The binder covered a face of beta strands, along with the loops bordering it, on an AsnC/Lrp ligand binding domain-containing protein, a transcription regulator from Chloroflexota. All structures and binding effects described here were computed, and none was measured.

Target sequence: MKAHVLVKTQKMETANVVEVMRRVKGVVVADLTFGSYDAIAIVEAEDLNAPGRAIIREIRTLSGILDTITCLAVGATTPAGSR

Starting design, a 70-residue minibinder: MSKETVRTQLKSAIEVIKAFRESENRRAHIGNAEELLANFRKLVEEFGDPELDELLERLTAAYEAFMAAV

In the starting model, the binder's first helix set S12 against target C71, V16 against target H4 and L6, and F20 against target H4, I40 and I42. At either side of this patch, binder Q9 and E22 hydrogen-bonded to the backbone of target L72 and F34, respectively. From the second helix, H29 and N32 hydrogen-bonded to target D31 and K2. Each step edited the template, meaning the best design so far, and was judged against it.

The first step combined S12E, A13M and N25V, for a predicted loss. Binder S12 had rested on target C71, A13 had grazed it, and the backbone of loop residue N25 had hydrogen-bonded to target D31. The variant had no reliably modelled binding position. A charged glutamate may have fitted poorly against the cysteine, but no edit was tested alone.

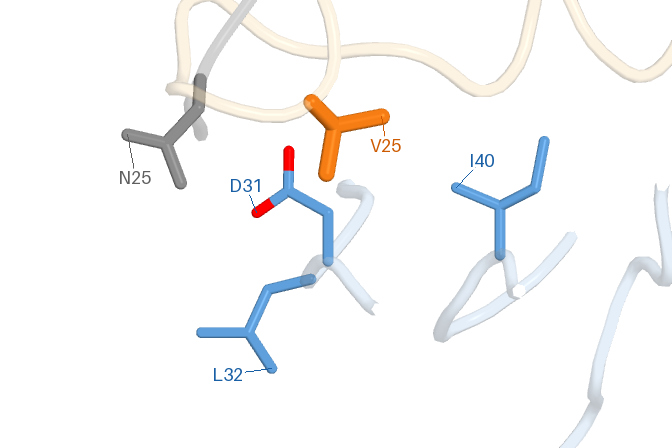
N25V near target D31, L32 and I40, with the variant overlaid on the earlier pose, the old side chain gray, the new one orange and target residues blue. Each close-up shows one of several predicted models, with close polar atoms joined by dashes; the discussion ignores those that don't recur across predictions.

H29Y with N39V, both in the second helix, gave a predicted gain and became the template. Tyrosine kept the histidine's hydrogen bond to target D31 and added contact with target V29 and I42, plausibly because its larger ring could cover nonpolar surface while still offering a polar group. Binder V39 gave up the asparagine's bond to the backbone of target V74 and only brushed that region. Elsewhere, binder E15 met target I69, A19 met target L6, and N32 bonded to target H4. Binder E24 lost its contacts with target L32 but also escaped the like charge of target D31. The gain belonged to the pair of edits.

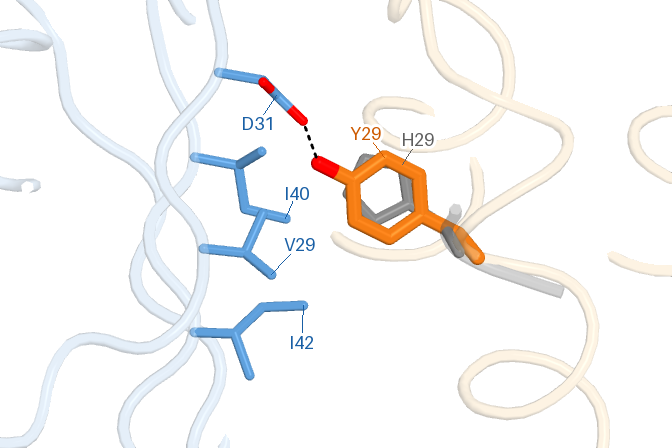
H29Y with target V29, D31, I40 and I42.

Q9L, F20M and N25I together brought a large predicted loss. Binder Q9 had bonded to the backbone of target L72, F20 had lain against target H4 and I40, and N25 had lightly touched target D31. The variant could not be placed with confidence. Leucine's side chain cannot form the glutamine's hydrogen bond, which offered one possible cause among the three edits.

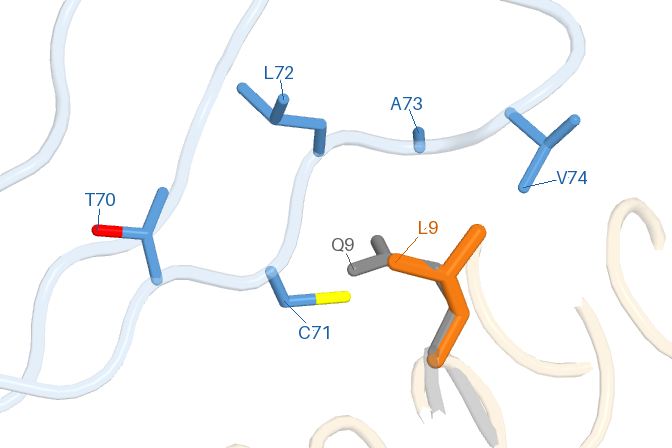
Q9L, overlaid on the earlier pose, near target T70, C71, L72, A73 and V74.

S12A alone produced a predicted gain and was carried forward. Alanine sat against target C71 as serine had, and removing a hydroxyl probably suited this small, largely nonpolar contact. Binder Q9 gained a hydrogen bond to the backbone of target T70, A19 shifted from target L6 to T33, and E24 lost contact with target F34, suggesting that the helix had settled slightly differently.

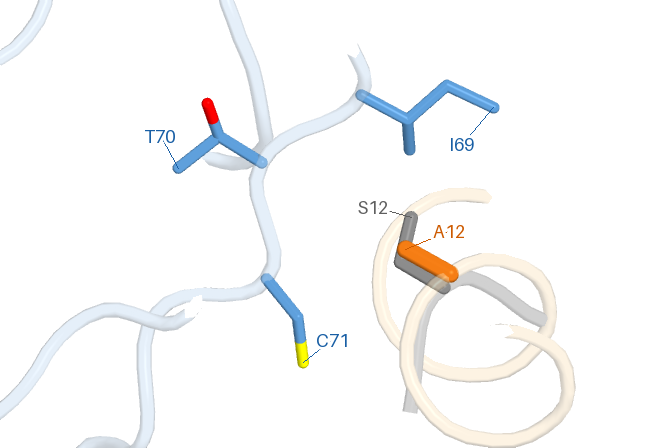
S12A with target I69, T70 and C71.

V39S left predicted binding about the same, and the template kept its valine. Both side chains merely skimmed target V74, so this second-helix position appeared to contribute little. That hinted, without proving it, that H29Y had mattered more in the earlier pair.

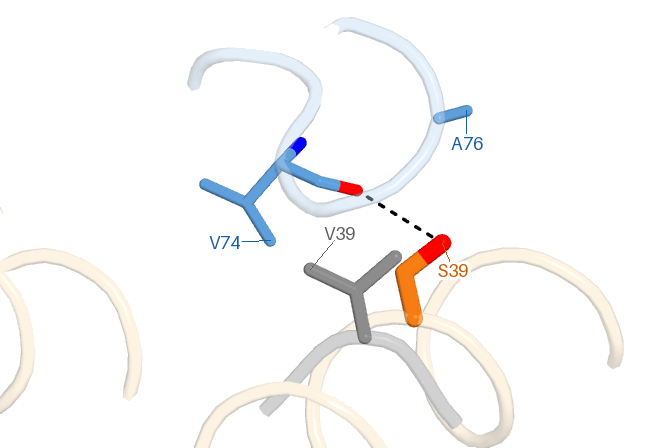
V39S near target V74 and A76.

A large predicted loss followed F20Y, N32Y and V39N. Binder Y20 kept the phenylalanine's contacts with target H4 and I40 and added a hydrogen bond to that histidine. Binder Y32 lost the asparagine's bond to target H4 and lay against target K2, V29 and I42 instead. Binder N39, F40 and L43 made contact with target V74, while L36 left target H4. The new rings may have disturbed the fit around the histidine, though the added contacts made the size of the loss hard to explain.

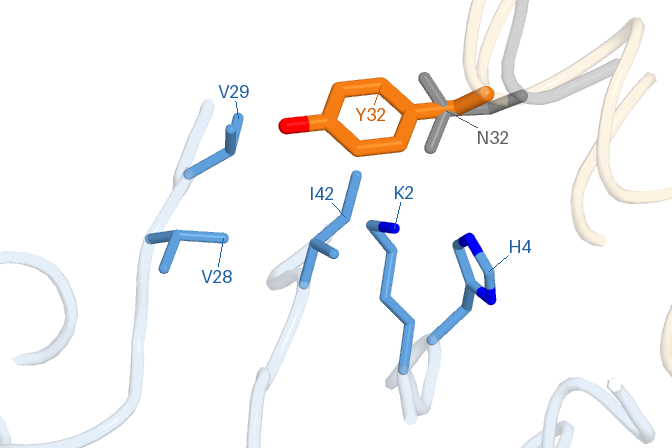
N32Y with target K2, H4, V28, V29 and I42.

A19F, in the first helix, came out as a predicted loss. Alanine had touched target T33, whereas phenylalanine reached target L6, L32, T33, A39 and I40. Meanwhile, binder F20 lost its packing on target I40, E22 on target F34, and Y29 on target V29. The ring seemed to have won its contacts by displacing its neighbours.

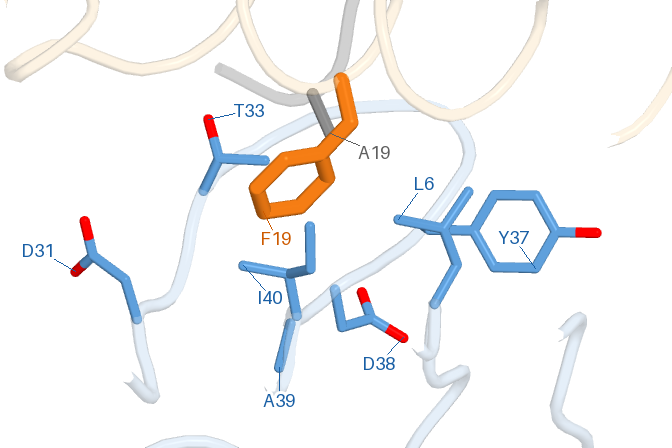
A19F with target L6, D31, T33, Y37, D38, A39 and I40.

For A13L, V16T and E22D, the result was a large predicted loss. Binder A13 had been at the fringe of target C71, V16 had covered target H4 and L6, and E22 had lain along target F34, bonded backbone to backbone. No dependable complex emerged. Threonine would have put a hydroxyl into the valine's nonpolar contact, but the other edits could also have been responsible.

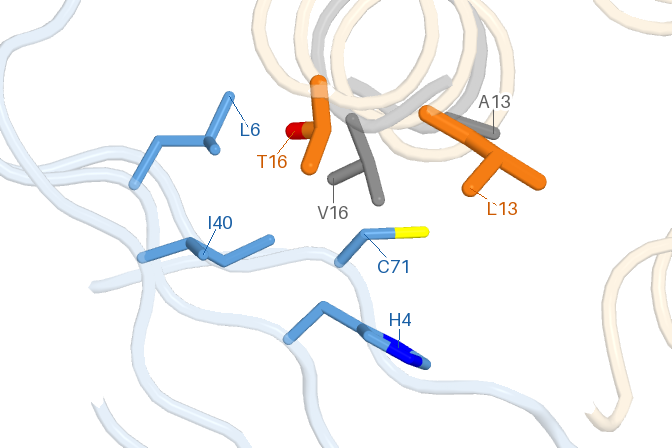
V16T and A13L, overlaid on the earlier pose, near target H4, L6, I40 and C71.

Pairing M1V with E15Q led to a predicted loss. The binder's first residue lost a faint contact with target T78, and Q15, like the glutamate before it, only grazed target L6, S36 and Y37. A negative charge had been removed, but these marginal contacts did not explain the result.

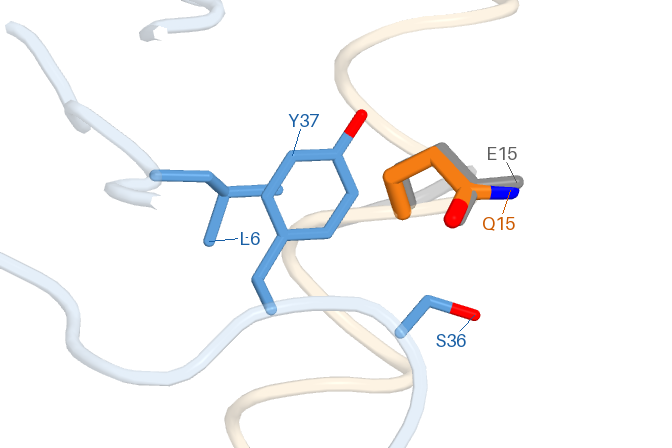
E15Q with target L6, S36 and Y37.

Q9W by itself caused a large predicted loss. Glutamine had hydrogen-bonded to the backbone of target T70 and L72, and with tryptophan the binder's placement became uncertain. A slender amide can both donate and accept hydrogen bonds along an exposed backbone, and a rigid, bulky ring was probably unable to take over that role.

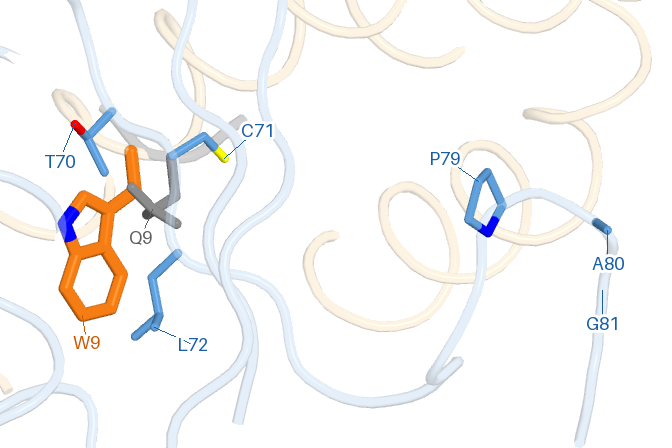
Q9W near target T70, C71, L72, P79, A80 and G81.

Q9W combined with F20T also registered a large predicted loss, again without a trustworthy pose. Besides replacing the glutamine, this step put a short polar residue where binder F20 had met target H4 and I40. Since Q9W alone had done comparable damage, little could be learned about the threonine.

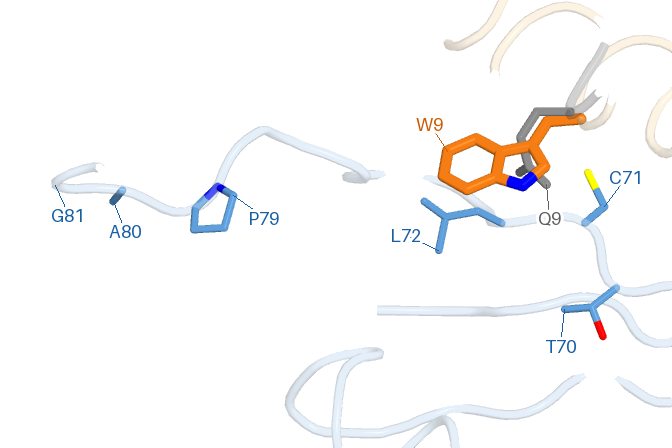
Q9W in the variant also carrying F20T, near target T70, C71, L72, P79, A80 and G81.

The step with Q9Y, Y29K and N32D ended in a large predicted loss. It replaced binder Q9 at the backbone of target T70 and L72, Y29 at target V29, D31 and I42, and N32 at target H4. Lysine might in principle have paired with target D31, and aspartate with target K2, but no convincing binding arrangement was found. The loss could not be divided among the edits.

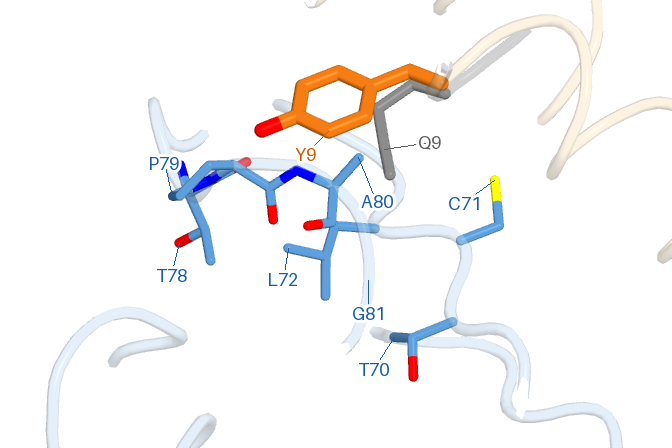
Q9Y, overlaid on the earlier pose, near target T70, C71, L72, T78, P79, A80 and G81.

With E15W, the design took a predicted loss. Tryptophan rested on target S36 and Y37, which the glutamate had only brushed along with L6, so closer contact with this loop did not help. Both variants at binder position 15 had removed its negative charge, which may have mattered, although no charged partner was evident.

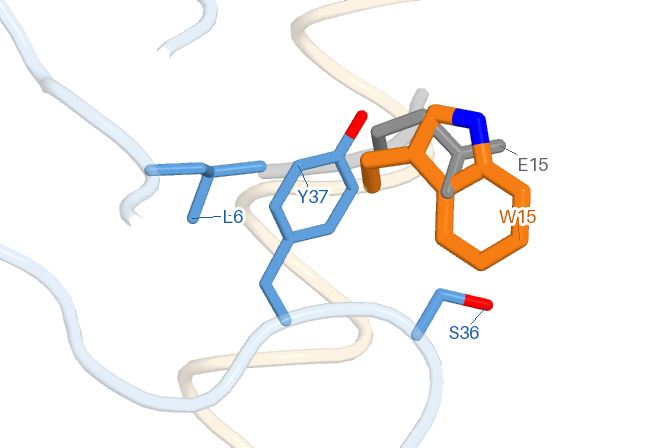
E15W with target L6, S36 and Y37.

F20M, E22G and A28R yielded a predicted gain, and all three entered the template. Binder A28 had made no lasting contact, but arginine reached from the second helix to lie on target V29 and form a salt bridge with target D31. Its long stem and positive tip suited that pairing of nonpolar and acidic residues. Binder G22 lost the glutamate's packing on target F34 but kept the backbone hydrogen bond, and M20 touched target H4 and I40 more lightly than phenylalanine had. Binder A19 regained target L6 and N25 bonded to target D31, while Q9 lost its bond to target T70. The arginine was a plausible source of the gain, though it was not isolated. The outcome also suggested that F20M had not been the main cause of the earlier loss with Q9L and N25I.

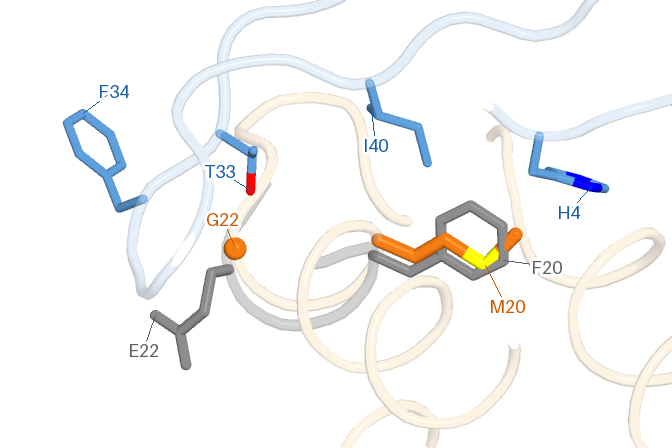
E22G and F20M with target H4, T33, F34 and I40.

K3R and E46F made no appreciable difference to predicted binding and were not kept. Neither binder position, in the first and second helix respectively, held a steady contact with the target before or after. Binder N32 lost its hydrogen bond to target H4 without evident cost.

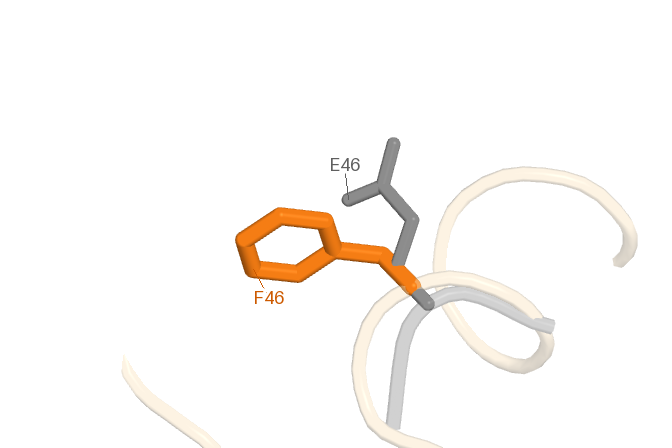
E46F, with no target residue close enough to be drawn.

K3R, T8E and N32L resulted in a large predicted loss. Binder positions 3 and 8 remained without stable target contacts. Binder N32 had hydrogen-bonded to target K2 and H4, whereas leucine could only lean against them, and A19 lost contact with target L6. Covering those polar groups without giving them a partner was the likeliest cause, although T8E was not tested separately.

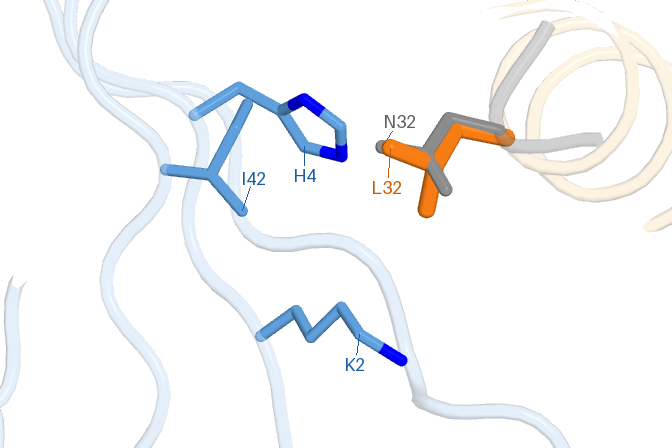
N32L with target K2, H4 and I42.

The best design overall carried S12A, F20M, E22G, A28R, H29Y and N39V. It showed a large predicted gain over the start, with a confidently modelled interface.

Final design: MSKETVRTQLKAAIEVIKAMRGSENRRRYIGNAEELLAVFRKLVEEFGDPELDELLERLTAAYEAFMAAV

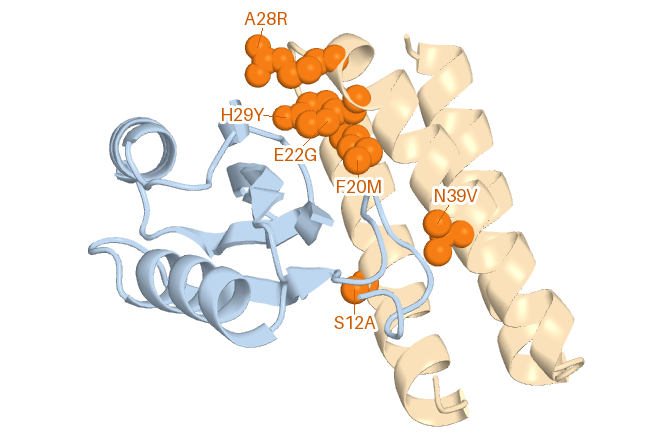
The whole final complex, with the target pale blue, the binder pale orange and side chains that differ from the start as orange spheres.

For this target, the predictions favored compact nonpolar side chains along the binder's first helix: alanine at 12 against target C71, valine at 16 over target H4 and L6, and alanine at 19 by target L6 and T33. Binder F40 also rested on target C71 but was never varied. Polar contacts framed this patch, with glutamine at binder position 9 bonding to the backbone of target L72, asparagine at 32 meeting target K2 and H4, and the binder's backbone at 19, 22 and 23 bonding to target T33 and F34. Around target V29 and D31, the favored designs combined nonpolar reach with a polar or positive tip, using arginine at binder position 28 and tyrosine at 29, with N25 also engaging the aspartate. The support for alanine at 12 came from a single edit, while that for positions 16, 28, 29 and 32 came from combinations.

The predictions argued against tryptophan at binder positions 9 and 15 and phenylalanine at 19, and every variant that replaced Q9, E15 or N32 was a predicted loss. Binder positions 3, 39 and 46 tolerated some change, and position 20 did not require an aromatic ring. On this surface, the models favored preserving the close fit and its polar partners over adding bulk.